Researcher: The target is an ATP-dependent DNA ligase from an unclassified Phycicoccus, possibly just one domain of it.

Target sequence: MSVEQGSGRPVFVLHEHDKPQHHFDLRLEEDGVLRSWAVPRGLPTSPAKDRLAVPVDDHALDHATYEDETKSIADAGWWELEDRNDRRTVFVLHGRRGARRYALVSTEQGALLHLLKDQPHT

Starting 84-residue minibinder: QELLRAFGGISKEDLAAEILIIAIVMYAYYRENGDDGSDDARRRFRRFLRQAKRILRANGIPIEEFRKKLNPDDFAELYDALEQ

A model of the two together, with the target as the first chain:
Amino acid sequence: MSVEQGSGRPVFVLHEHDKPQHHFDLRLEEDGVLRSWAVPRGLPTSPAKDRLAVPVDDHALDHATYEDETKSIADAGWWELEDRNDRRTVFVLHGRRGARRYALVSTEQGALLHLLKDQPHT
Amino acid sequence: QELLRAFGGISKEDLAAEILIIAIVMYAYYRENGDDGSDDARRRFRRFLRQAKRILRANGIPIEEFRKKLNPDDFAELYDALEQ
């Protein structure tokens, strides 16, 4: 079976950067580009502790597999949208260690990334 | 189901650390791109700085604790912009 144009499984990548300061970028494929956020200390690992996410420039899709001496792929896979309104996007990342559900909440001061308590079965 | 709450929470310490990292990243980008005359990087950096100061004040985080983590020789413009 070939993928139906690949359109049903948009990719995500979590890039890890060593310079200028150690940080992460989350990138989600949407509308033909990688929508990107700087997530300085990576994705949240607990529903009790959110992470700051700051929008940065979109990247071309071929950046999803890019690595060099200072940039590596910390996680990768595909993502799916579950709910979206003007302030909030709820989504699932299907990464190397399974599926995790998050919310990205937009505020006037930026966005916070939240790990939801209710998680999908693997 | 409280799982649908959009916010969990972020401690003052984590917020300050994360803002500092992004400030350093944004400052480096601004330094590399900020002098070309049509400067989107400078506008983004200044907007981020205003937002960062607002967030720090709203959460009772002293800007001086933030500034102490910067080497003023390496980050002079950022260090000075945070003075207040």

How does it sit?

Modeller: Every structure and outcome here is computed, not measured. Binder helix 1 lays I21, I22, I24, V25 and A28 across a target surface that includes P20, Q21, H23, P40, L52 and V54. Binder D14 and E18 form salt bridges with target R41 and R51 respectively. The binder's opening loop hydrogen-bonds to target D50, while helix 2 reaches target D57 and Q109. Swaps always name binder residues, and each mutant is compared with the template, the best design so far.

Researcher: Loop residue G8 hydrogen-bonds through its backbone to target D50, and A28 rests on target P20. Would G8S+A28M hurt the binder's grip?

Modeller: Yes, predicted binding is far weaker, with no reliable placement. Methionine may crowd P20, or serine may disturb the loop.

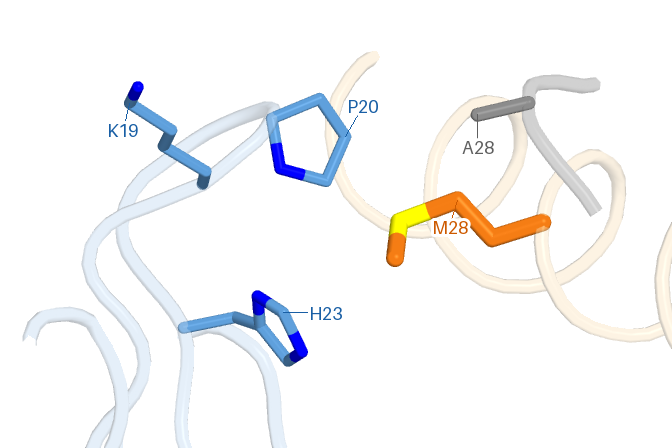
A28M near target K19, P20 and H23, with the old side chain gray, the new orange and target residues blue. These views use one predicted model apiece and draw its polar contacts as dashes; a bond that most other predictions lack is treated as absent in the text.

Researcher: D74, in helix 4, has no lasting target contact. How does D74N affect the bound state?

Modeller: It is predicted to be stabilised, making this the template. N74 also lacks steady contact, though binder R44 now leans on target D57. Removing a negative charge might help indirectly.

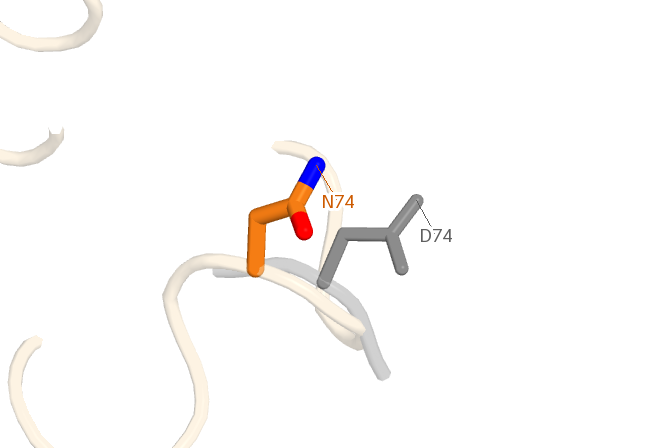
D74N, with no target residue close enough to draw.

Researcher: In the opening loop, E2 grazes target R87 and L4 meets target L112. Is E2I+L4M a better binder?

Modeller: No, they are predicted to be on par, so the template stays. I2 has no steady partner and M4 only brushes target V105, suggesting the old contacts matter little.

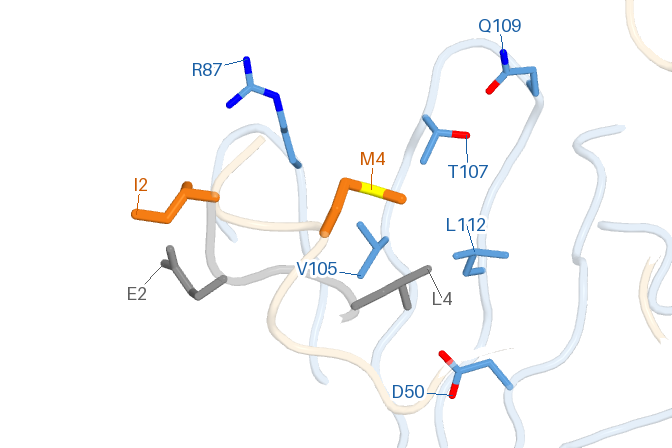
E2I+L4M with target R87, V105 and L112.

Researcher: Loop residue G37 has no regular target partner. Would G37R weaken the grip?

Modeller: No, predicted binding holds steady. Arginine finds no partner either, and the swap is not kept.

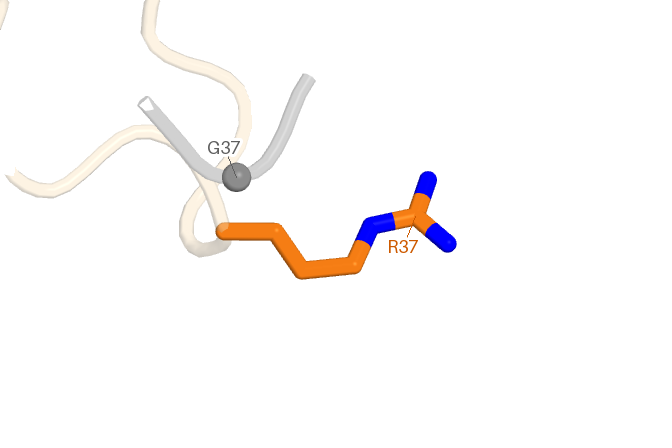
G37R, with no target residue within drawing range.

Researcher: Loop residue F7 touches target H114. E18 contacts target P40, bridges to R41 and R51, and hydrogen-bonds to the L52 backbone. What does F7Y+E18Q do to the bound state?

Modeller: It is destabilised in the prediction. Y7 shifts to target V105 and T107. Neutral Q18 keeps the hydrogen bond but loses both salt bridges, a plausible cause, though tyrosine may contribute.

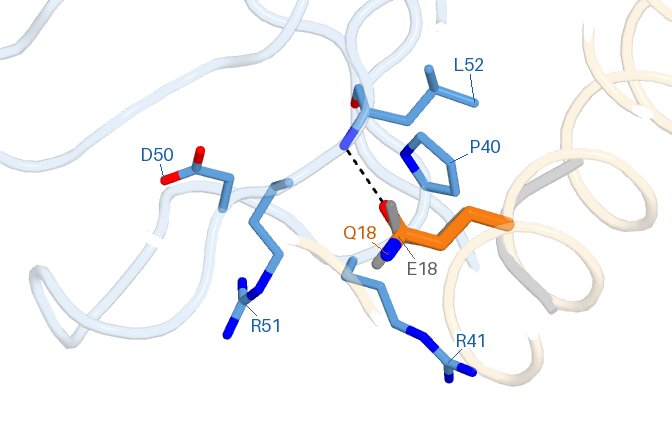
E18Q with target P40, R41, R51 and L52.

Researcher: F48, in helix 2, lies against target V54, while loop residue N71 makes no stable contact. Does F48Y+N71K bind better?

Modeller: Yes, it is the better predicted binder and becomes the template. Y48 retains V54 and K71 has no steady partner, so contacts don't explain the gain.

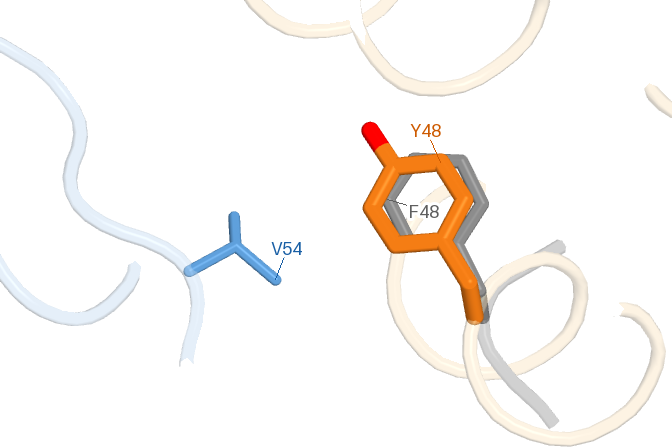
F48Y beside target V54.

Researcher: N59, in helix 2, just brushes target Q109. Would N59A hurt the grip?

Modeller: Yes, it is expected to weaken binding. Alanine loses that faint contact, which hardly explains the drop; asparagine may also support the binder's local shape.

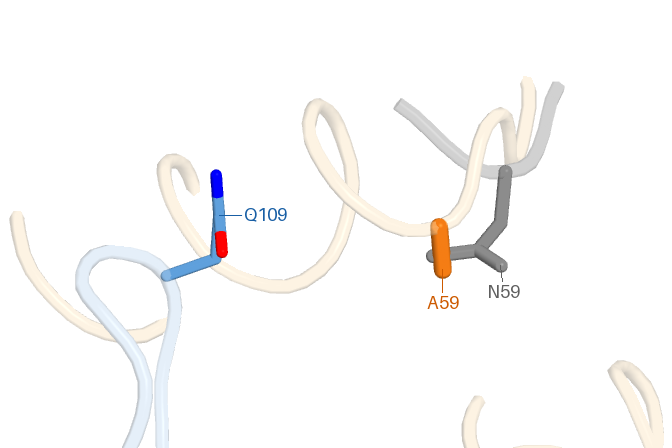
N59A near target Q109.

Researcher: E18 bridges to target R51 and contacts P40, R41 and L52; I24 skims target P20 and Q21. How does E18M+I24M affect the complex?

Modeller: It is greatly destabilised, with no dependable predicted arrangement. Methionine can replace neither glutamate's charge nor its hydrogen bond to the L52 backbone, though I24M could share the blame.

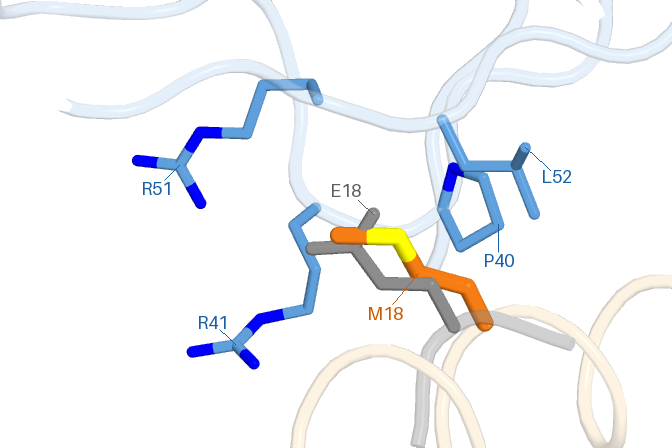
E18M with target P40, R41, R51 and L52.

Researcher: I21 sits against target Q21 and P40, and N59 grazes target Q109. Is I21G+N59M a better binder?

Modeller: No, it is predicted to be far poorer, and its position is uncertain. Glycine removes a central side chain and tends to loosen helices, but losing N59 may matter too.

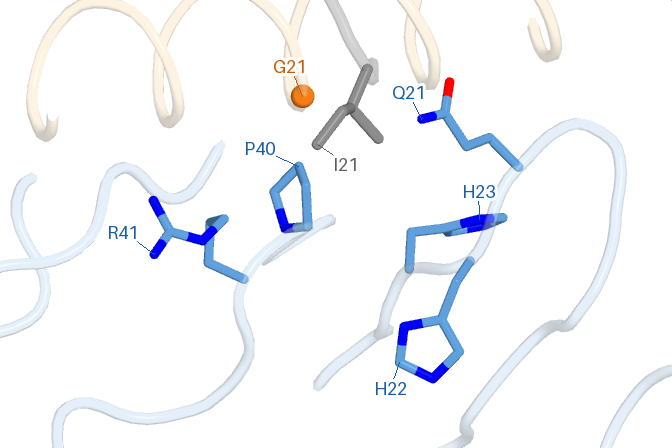
I21G with target Q21, H23, P40 and R41.

Researcher: V25 nestles against target P20 and H23. Would V25E hurt the grip?

Modeller: Yes, predicted binding is much weaker, with no convincing docked position. This spot probably needs a nonpolar side chain, since burying a charge against proline is costly.

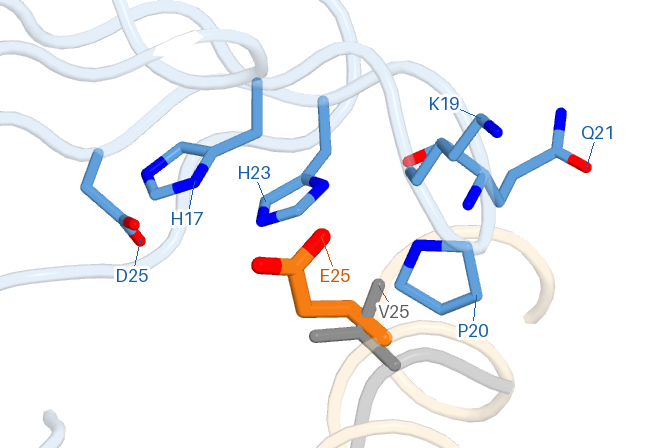
V25E laid onto the template's pose, near target P20, H23 and D25.

Researcher: With E18 bridging to target R51 and I24 skimming target P20 and Q21, what does E18Q+I24L do to the bound state?

Modeller: The prediction has it destabilised. L24 rests on target Q21, while Q18 keeps the hydrogen bond to target L52 without the salt bridge. Both E18Q mutants fall behind, suggesting the charge matters, though neither isolates it.

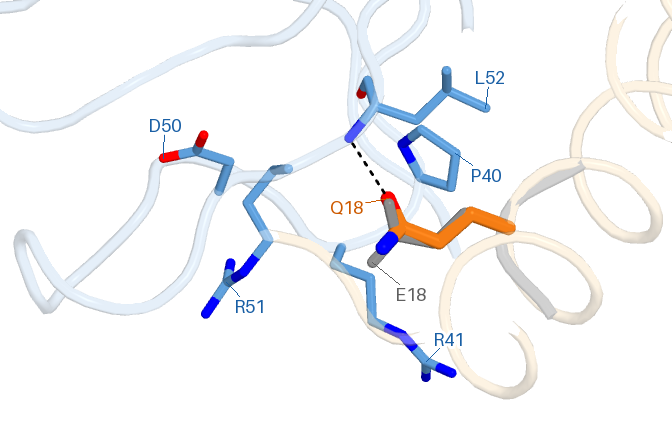
E18Q among target P40, R41, R51 and L52.

Researcher: F7 contacts target V105 and H114, and L15, in helix 1, meets target L52. Does F7Y+L15S bind better?

Modeller: No, it is a far poorer predicted binder, lacking a trustworthy placement. Both swaps add polarity, and serine probably gives up nonpolar contact with L52.

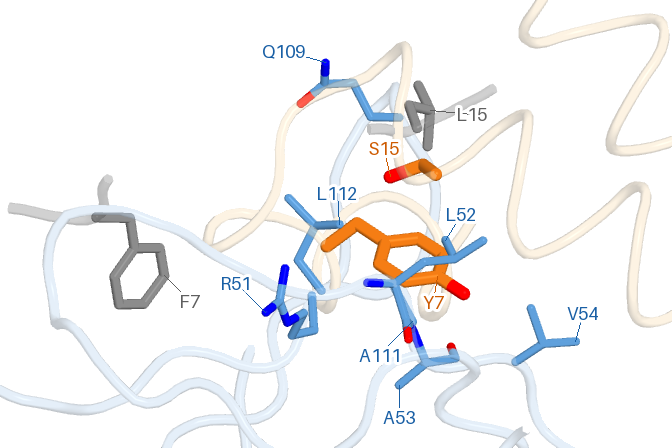
F7Y+L15S laid onto the template's pose, near target L52, V54 and L112.

Researcher: G8 lightly touches target P47, A48, D50 and H114, and A28 rests on target P20. Would G8W+A28M weaken the grip?

Modeller: Yes, severely in the prediction, and no clear binding mode emerges. Either larger side chain could cause crowding. A28M recurs, but both times alongside a G8 swap.

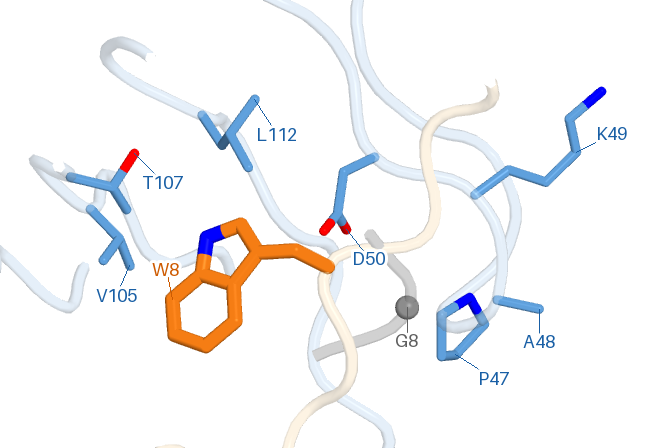
G8W with target P47, A48, K49 and D50.

Researcher: Loop residue A6 grazes target H114, and A17, in helix 1, grazes target R41. How does A6R+A17L affect the bound state?

Modeller: It is predicted to be greatly stabilised, giving a new template. R6 still only grazes H114, while L17 lies against R41, plausibly covering its hydrocarbon stretch. Binder L70 and K71 now engage target Q21, and K71 hydrogen-bonds to the target D18 backbone. The E18 bridge to target R51 and the I55 contact with target Q109 disappear. Neither swap can be credited alone.

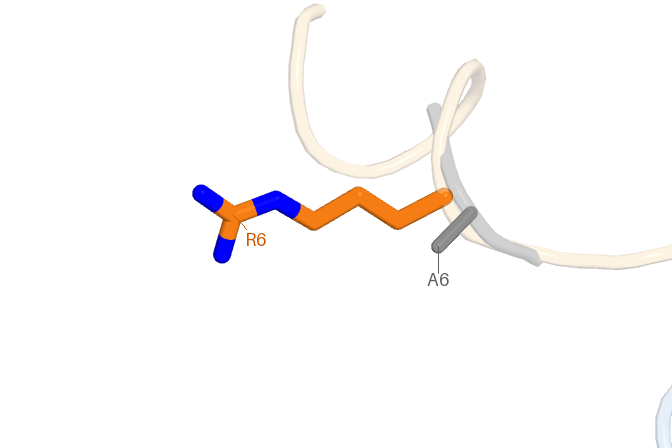
A6R, with no target residue near enough to show.

Researcher: G8 still skims target P47, A48, D50 and H114. Is G8P a better binder?

Modeller: No, predicted binding is on par, and the template stays. Proline settles against target A48 and H114, so glycine appears dispensable here.

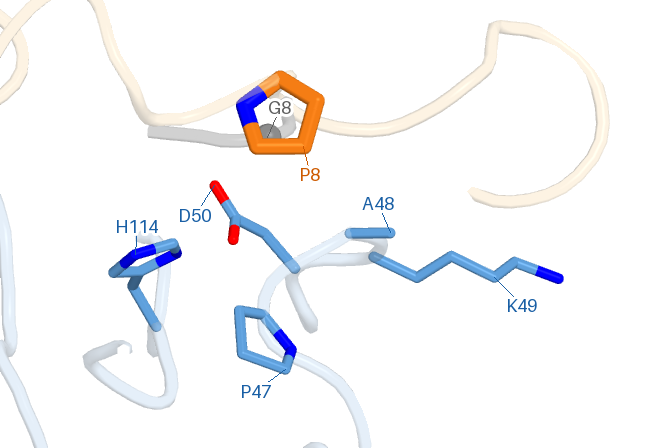
G8P with target A48, D50 and H114.

Researcher: L17 lies against target R41, and loop residue L70 against target Q21. Would L17F+L70K hurt the grip?

Modeller: Yes, predicted binding is far weaker. F17 keeps R41 and the E18 bridge to target R51 returns, but K70 loses contact and K71 releases target D18 and Q21. That suggests L70 helps seat this loop, although phenylalanine could also displace it.

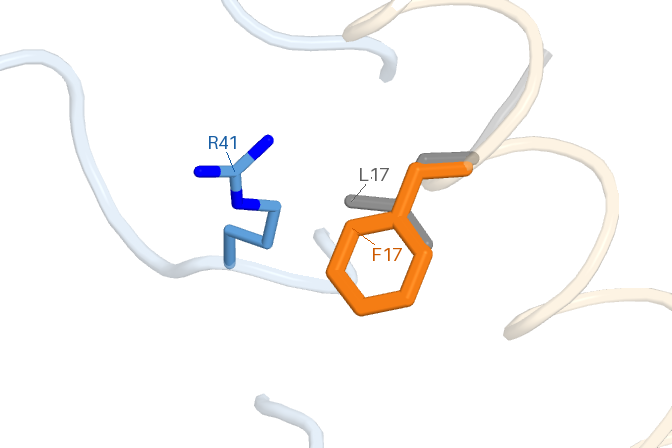
L17F beside target R41.

Researcher: V25 touches target P20 and H23; Q51, in helix 2, has no steady partner. What does V25L+Q51L do to the complex?

Modeller: It is predicted to be stabilised, so both swaps stay. L25 keeps valine's partners, L51 reaches target Q109, and E18 regains its bridge to target R51. Binder R44 hydrogen-bonds to the target P55 backbone, while I10 leaves target L112. Added nonpolar contact from either leucine may explain the gain.

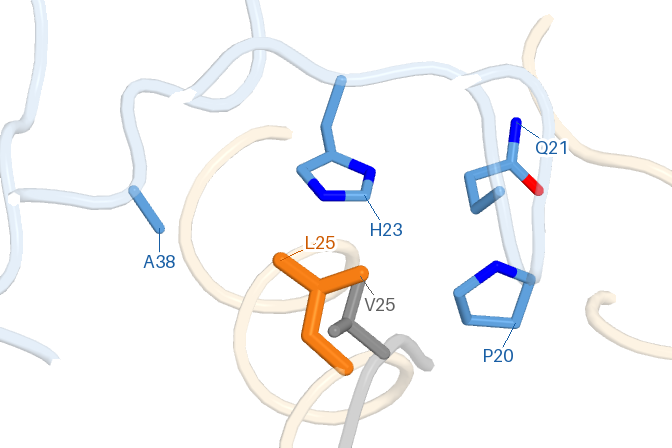
V25L with target P20, Q21, H23 and A38.

Researcher: Which design is best overall?

Modeller: That one, carrying A6R+A17L+V25L+F48Y+Q51L+N71K+D74N. It is predicted to bind far better than the start, with a confidently modelled interface.

Final sequence: QELLRRFGGISKEDLALEILIIAILMYAYYRENGDDGSDDARRRFRRYLRLAKRILRANGIPIEEFRKKLKPDNFAELYDALEQ

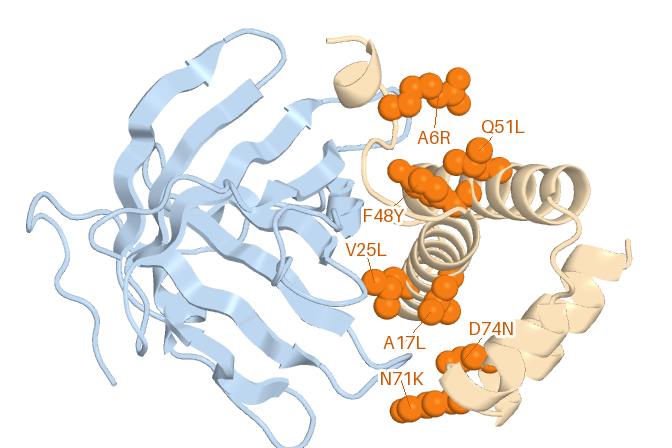
The final complex, target pale blue and binder pale orange, with side chains that differ from the start as orange spheres.

Researcher: What does this target want from a binder?

Modeller: The predictions favor a nonpolar helix face, with I21, I22, I24, L25 and a small A28 covering target P20, Q21, H23, P40 and V54. Beside it, they favor acidic D14 and E18 facing target K49, R41 and R51, with L17 against R41.

Around that core, the best model has binder F7 on target L112, the G9 backbone bonded to target D50, and Y48 and L51 against target Q109. Binder L70 rests on target Q21, while polar K71 and N74 hydrogen-bond to target D18, P20 and Q21.

The predictions argue against a charge at binder position 25 and alanine at 59. Less certainly, because these swaps came in pairs, they discourage neutralising E18, stripping the nonpolar side chains from L15, I21 or L70, and putting tyrosine at 7, tryptophan at 8 or methionine at 28.